# Side-chain replacements in a nanobody against beta-hydroxyacyl-ACP dehydratase

Target, beta-hydroxyacyl-ACP dehydratase from *Companilactobacillus*: MTTKPENLIPQRYPFEFIDKFVRVEAGVEASAIKLISINEWFFSQDNPNNLIVPRPFVIEMMAQTGVGAILSLHEGENLNVFFGGIRNAMFFKDIVPGDVLNITVKMKKIKGKVGLGSGIVLRNEVVICKADLIFIIEG

Starting nanobody, numbered sequentially along the chain: DVQLVESGGGLVQPGGSLRLSCAASESVSNVLYEAWYRQGPGEQRELVAVILDDGRTGYADSVKGRFTISRDNAKNMVYLLMSNLRPEDTAVYYCNREGEDPWGQGTQVTVSS

All structures and binding effects described here were predicted by computation, and none was measured experimentally.

## 1. T57N

In the binder's CDR2, T57 hydrogen-bonded to E125 in a target loop. With asparagine there, the variant ranked far lower than the starting baseline. No reliable binding arrangement emerged, and since asparagine can also form hydrogen bonds, the contacts offered no clear explanation.

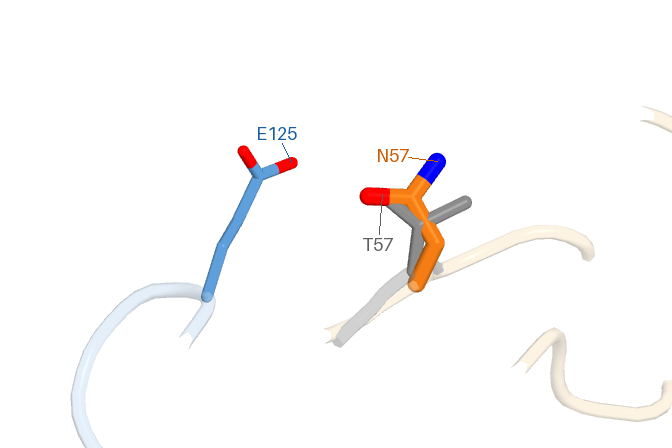
T57N overlaid on the earlier pose near target E125, with the old side chain gray, the new one orange and target residues blue. The close-ups each come from a single predicted structure, whose polar contacts are dashed; only those that persist from model to model count as bonds in the text.

## 2. Y33K

Y33, in CDR1, lay against target I120 and K130. Its replacement by lysine was computed to be strongly unfavorable. The variant could not be placed with confidence, perhaps because the added positive charge repelled the target lysine.

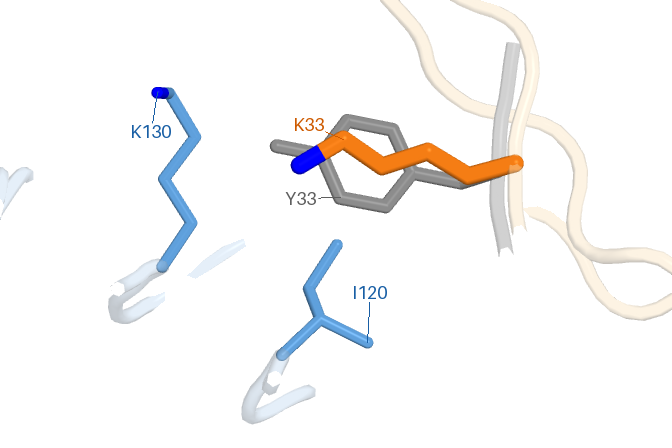
Y33K overlaid on the earlier pose, with target I120 and K130.

## 3. E98S and E100F

Both CDR3 glutamates formed salt bridges with target K108. E98 also hydrogen-bonded to target S118, while E100 lay near the like-charged target D132. The double replacement came out far behind in the prediction, with no dependable pose. Depriving K108 of both acidic partners was a plausible cause, although the individual effects could not be separated.

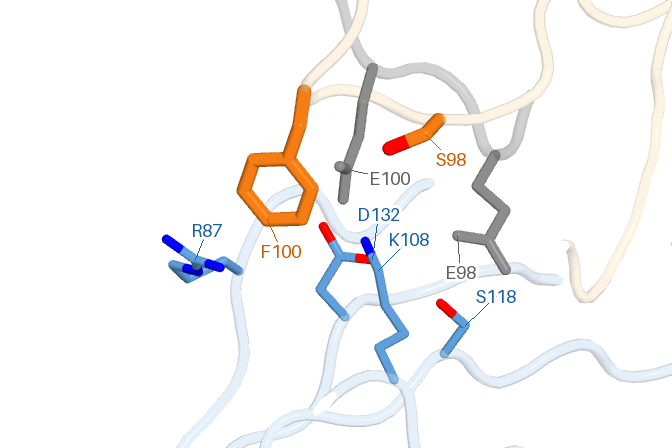
E98S and E100F overlaid on the earlier pose, with target R87, K108, S118 and D132.

## 4. Y59V

The backbone of CDR2 residue Y59 hydrogen-bonded to the backbone of target E125 and V127. Valine made the modelled interaction much weaker and left the pose uncertain. Because valine retains the same backbone groups, the tyrosine side chain may have helped hold them in position.

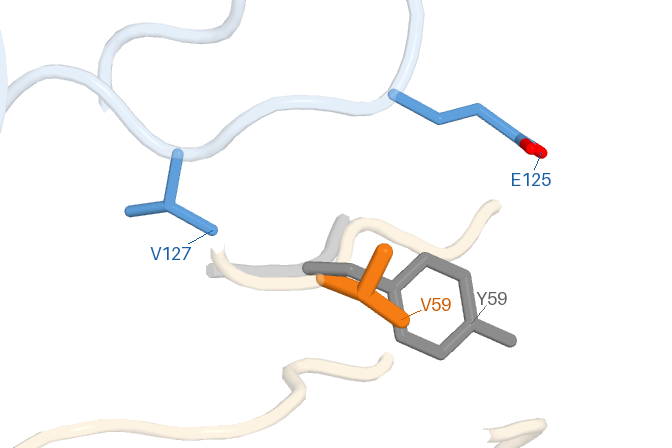
Y59V overlaid on the earlier pose, with target E125 and V127.

## 5. R56N

R56, in CDR2, hydrogen-bonded to S31 and T104 on the target's strands, despite the nearby positive charge of target R23. The asparagine variant ranked far lower and had no trustworthy pose. Its shorter side chain probably could not reach both hydroxyl groups.

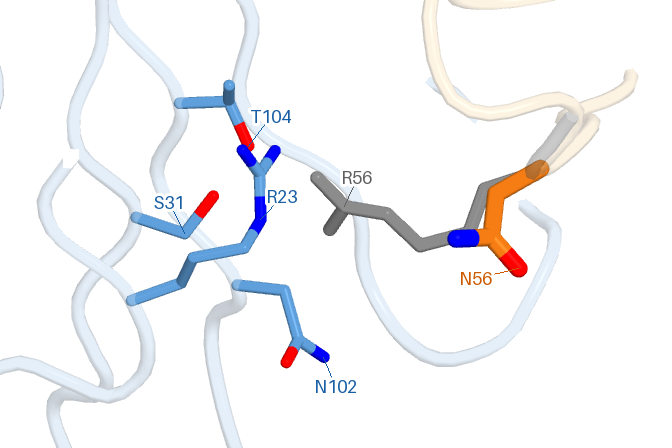
R56N overlaid on the earlier pose, with target R23, S31, N102 and T104.

## 6. R56T

Threonine next replaced the arginine that linked target S31 and T104. This was computed to be highly unfavorable, and the binding arrangement was again unresolved. Both replacements suggested that arginine's reach and multiple hydrogen-bond donors outweighed any repulsion from target R23.

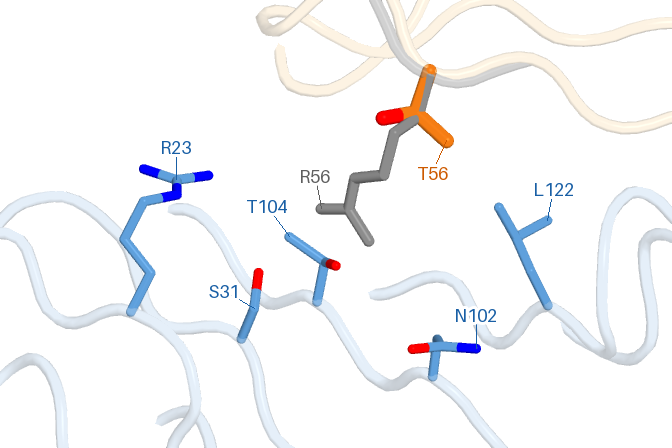
R56T overlaid on the earlier pose, with target R23, S31, N102, T104 and L122.

## 7. L32H

L32, in CDR1, rested on a strand surface formed by target T104, K106, S118, G119 and I120. With histidine, the modelled interaction became far weaker. No convincing pose was found, possibly because a flat, polar ring fitted poorly into the shallow space over the glycine.

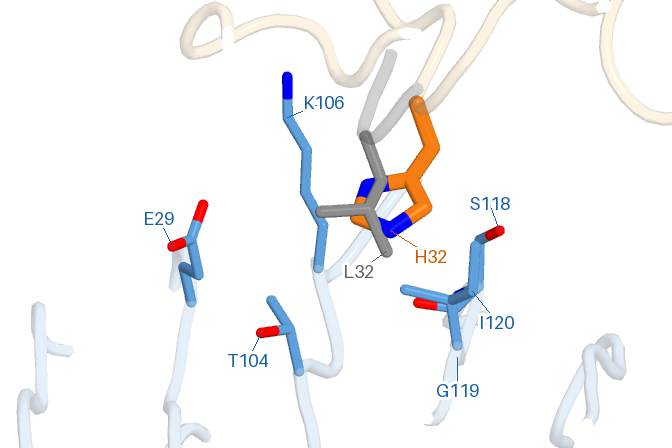
L32H with target E29, T104, K106, S118, G119 and I120.

## 8. N30E

CDR1 residue N30 hydrogen-bonded to the backbone of target K108. The glutamate variant came out behind in the prediction. It only grazed target K106 and K108, so it appeared to have given up the hydrogen bond without gaining a salt bridge.

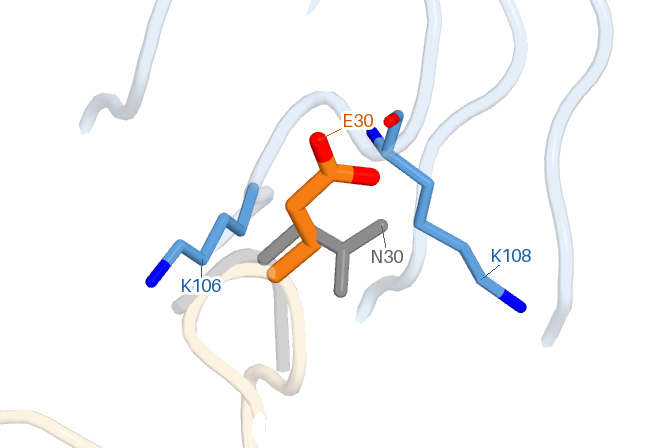
N30E with target K106 and K108.

## 9. Y33W and Y59F

Tryptophan replaced the CDR1 tyrosine lying against target I120 and K130, while phenylalanine replaced the CDR2 tyrosine whose backbone paired with target E125 and V127. Together they ranked far lower, and the pose was unreliable. Added bulk at 33, loss of the hydroxyl at 59, or both could have been responsible.

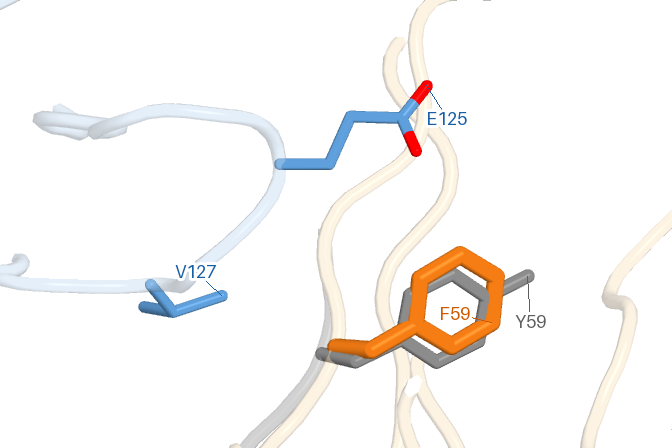
Y59F with target E125 and V127.

## 10. N30D and Y33W

This CDR1 variant changed both the asparagine bonded to the target K108 backbone and the tyrosine beside target I120 and K130. It fell far behind in the prediction and could not be positioned reliably. Tryptophan, common to this variant and the last, might have crowded the interface, but it was never tested alone.

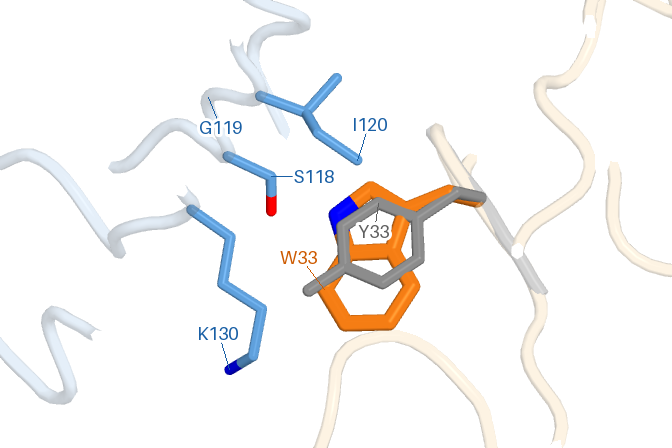
Y33W with target S118, G119, I120 and K130.

## 11. Y33N

Asparagine replaced the CDR1 ring that covered target I120 and K130. The variant ranked higher and became the baseline. N33 made only slight contact with K130, so the contacts did not explain the gain, although a small, neutral side chain would avoid both crowding and repulsion.

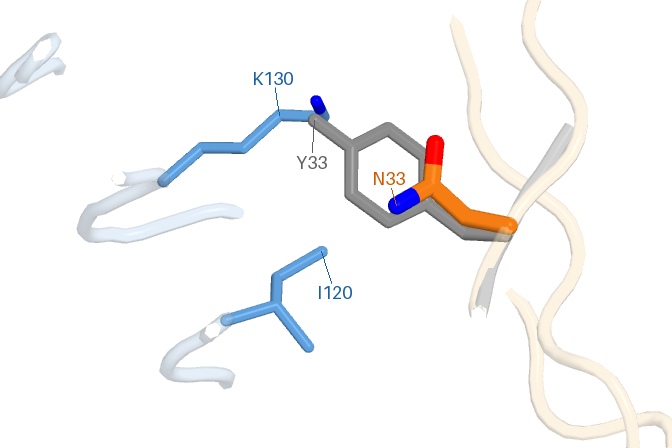
Y33N with target I120 and K130.

## 12. V31N

The binder's V31, in CDR1, just brushed target K106. Introducing asparagine into the N33 baseline was computed to be very unfavorable. The pose became uncertain, a larger effect than the loss of so faint a contact could explain.

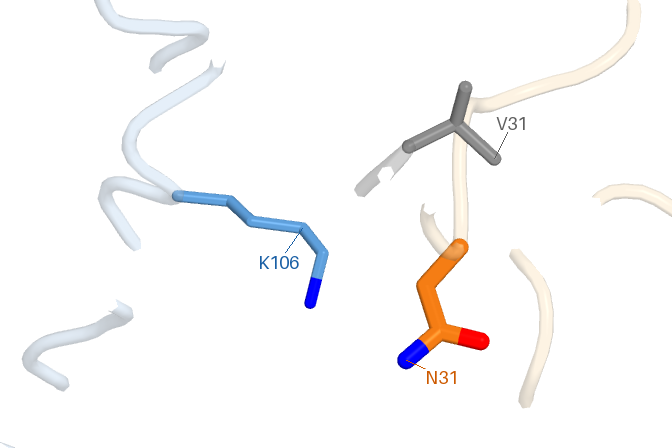
V31N with target K106.

## 13. Y59S

Serine replaced the CDR2 tyrosine whose backbone bonded to target E125 and V127. The modelled interaction weakened greatly, and no credible pose remained. As with valine, a small side chain seemed unable to support this backbone pairing.

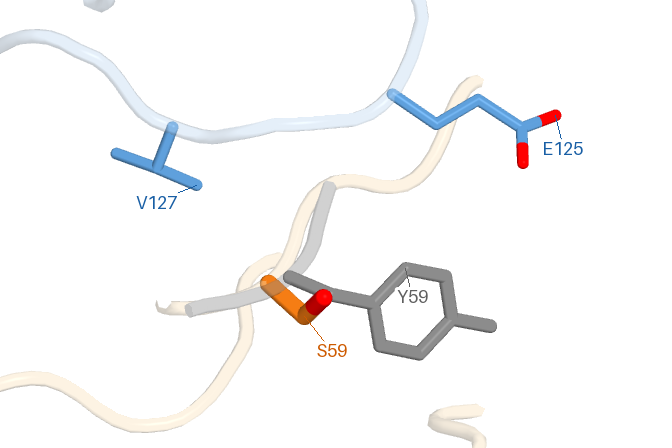
Y59S with target E125 and V127.

## 14. D53R

D53, in CDR2, formed a salt bridge with target K106 but lay close to the acidic target E29. Reversing its charge gave a variant that ranked lower. The arginine formed salt bridges with target E25 and E29 and lay against K106, while approaching the positive target R23. The new ion pairs apparently did not compensate for the lost bridge and the added repulsion.

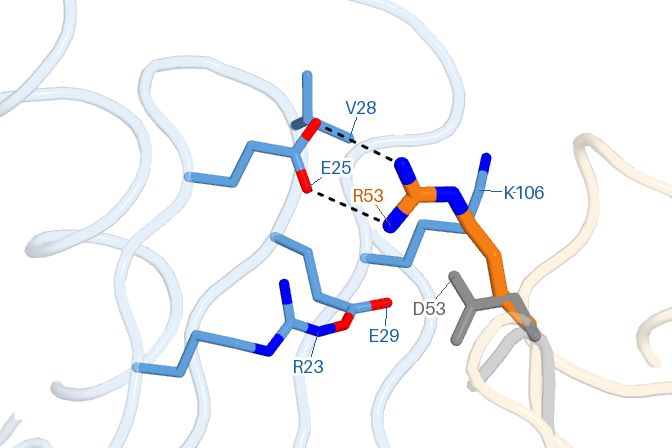
D53R with target R23, E25, V28, E29 and K106.

## 15. L32S

Serine replaced the CDR1 leucine seated among target T104, K106, S118, G119 and I120. This variant came out far behind in the prediction, without a well-defined pose. Taken with the histidine result, it suggested that the site needed a nonpolar side chain large enough to fill it.

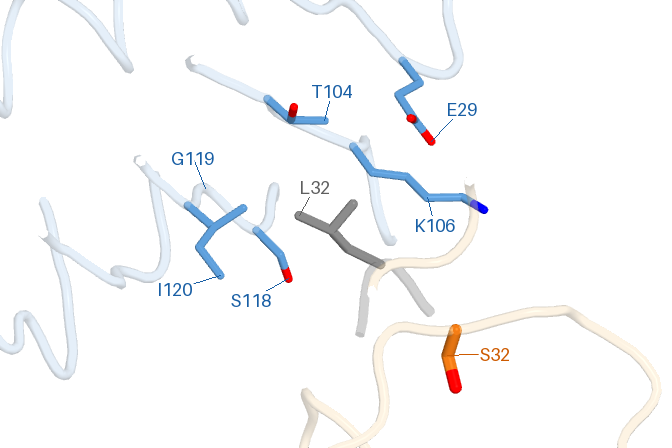
L32S overlaid on the earlier pose, with target E29, T104, K106, S118, G119 and I120.

## 16. T57R

Arginine replaced the CDR2 threonine that hydrogen-bonded to target E125. The modelled interaction grew stronger, and this variant, carrying N33 and R57, became the baseline. R57 made only light contact with target L122, N124 and E125. Longer-range attraction to the glutamate, which asparagine could not offer, may have contributed, but no salt bridge was seen.

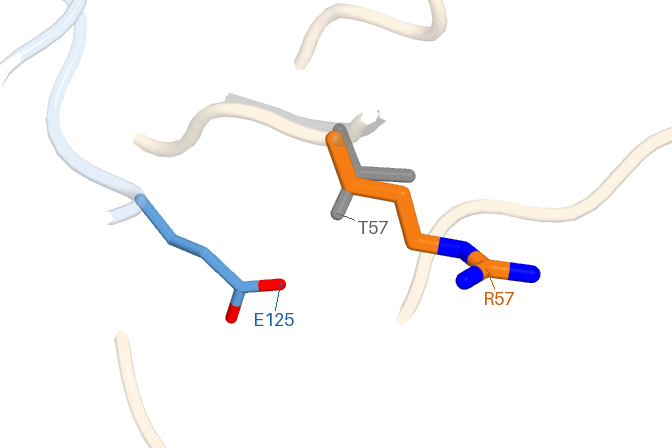
T57R with target E125.

## 17. V31D and N33Y

Two CDR1 positions changed together: V31, which lightly touched target K106, and N33, which in this baseline hydrogen-bonded to target K130. The pair was computed to be favorable and was carried forward. D31 made a backbone hydrogen bond to K106, and the restored tyrosine lay against target I120. Elsewhere, the binder's L52 gained contact with target L122, and its E100 was no longer close to the like-charged target D132. Aspartate may have suited the neighboring lysine better than neutral asparagine had, but neither replacement could be credited alone.

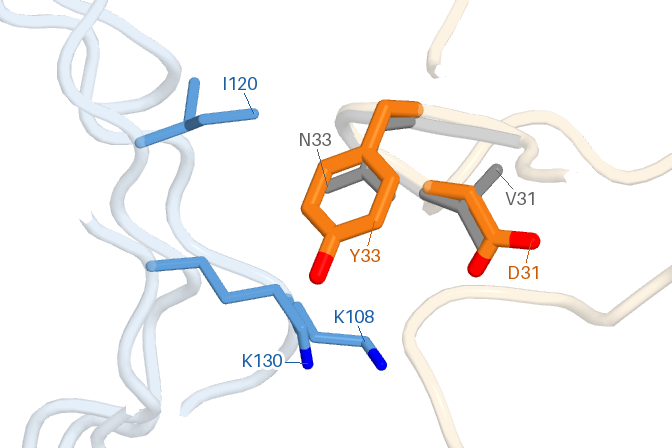
V31D and N33Y with target K108, I120 and K130.

## The resulting design and the target's preferences

The best design overall was variant 17: DVQLVESGGGLVQPGGSLRLSCAASESVSNDLYEAWYRQGPGEQRELVAVILDDGRRGYADSVKGRFTISRDNAKNMVYLLMSNLRPEDTAVYYCNREGEDPWGQGTQVTVSS

It differed from the start only by V31D and T57R, ranked far higher, and had a confidently predicted interface.

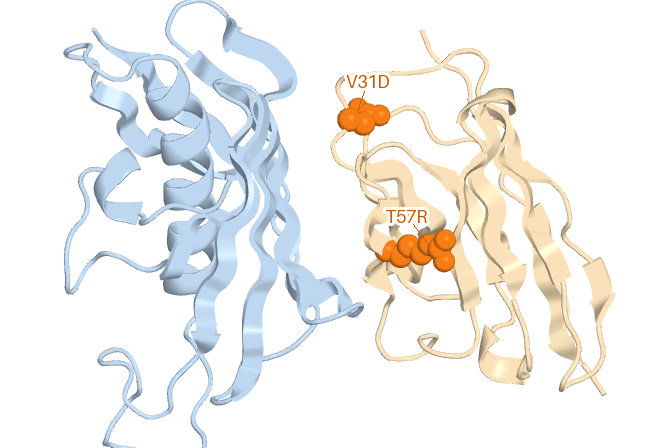
The final complex, with the target pale blue, the binder pale orange and the side chains that differ from the start as orange spheres.

The predictions favored a nonpolar core on the target's strands. Leucine at binder position 32 filled the space over target G119, while the binder's Y33, V50 and L52 gathered around target I120. Framework residue L47 covered target F92 and V127, although 47, 50 and 52 were never varied. In CDR2, the preferred residues were a long hydrogen-bond donor, arginine, at 56 and tyrosine at 59, where the two backbones paired.

Around this core, the predictions favored acidic binder residues near the target's lysines: D53 and possibly D31 by K106, and the E98 and E100 pair by K108. Arginine suited binder position 57, near the target's E125 loop, and position 33 accepted either tyrosine or asparagine.

The changes to avoid in the binder, by these predictions, were polar residues at 32, short side chains at 56 or 59, positive charge at 33 or 53, glutamate at 30, asparagine at 31 or 57, and replacement of both CDR3 glutamates together. Tryptophan at 33 remained suspect, having appeared only in double replacements.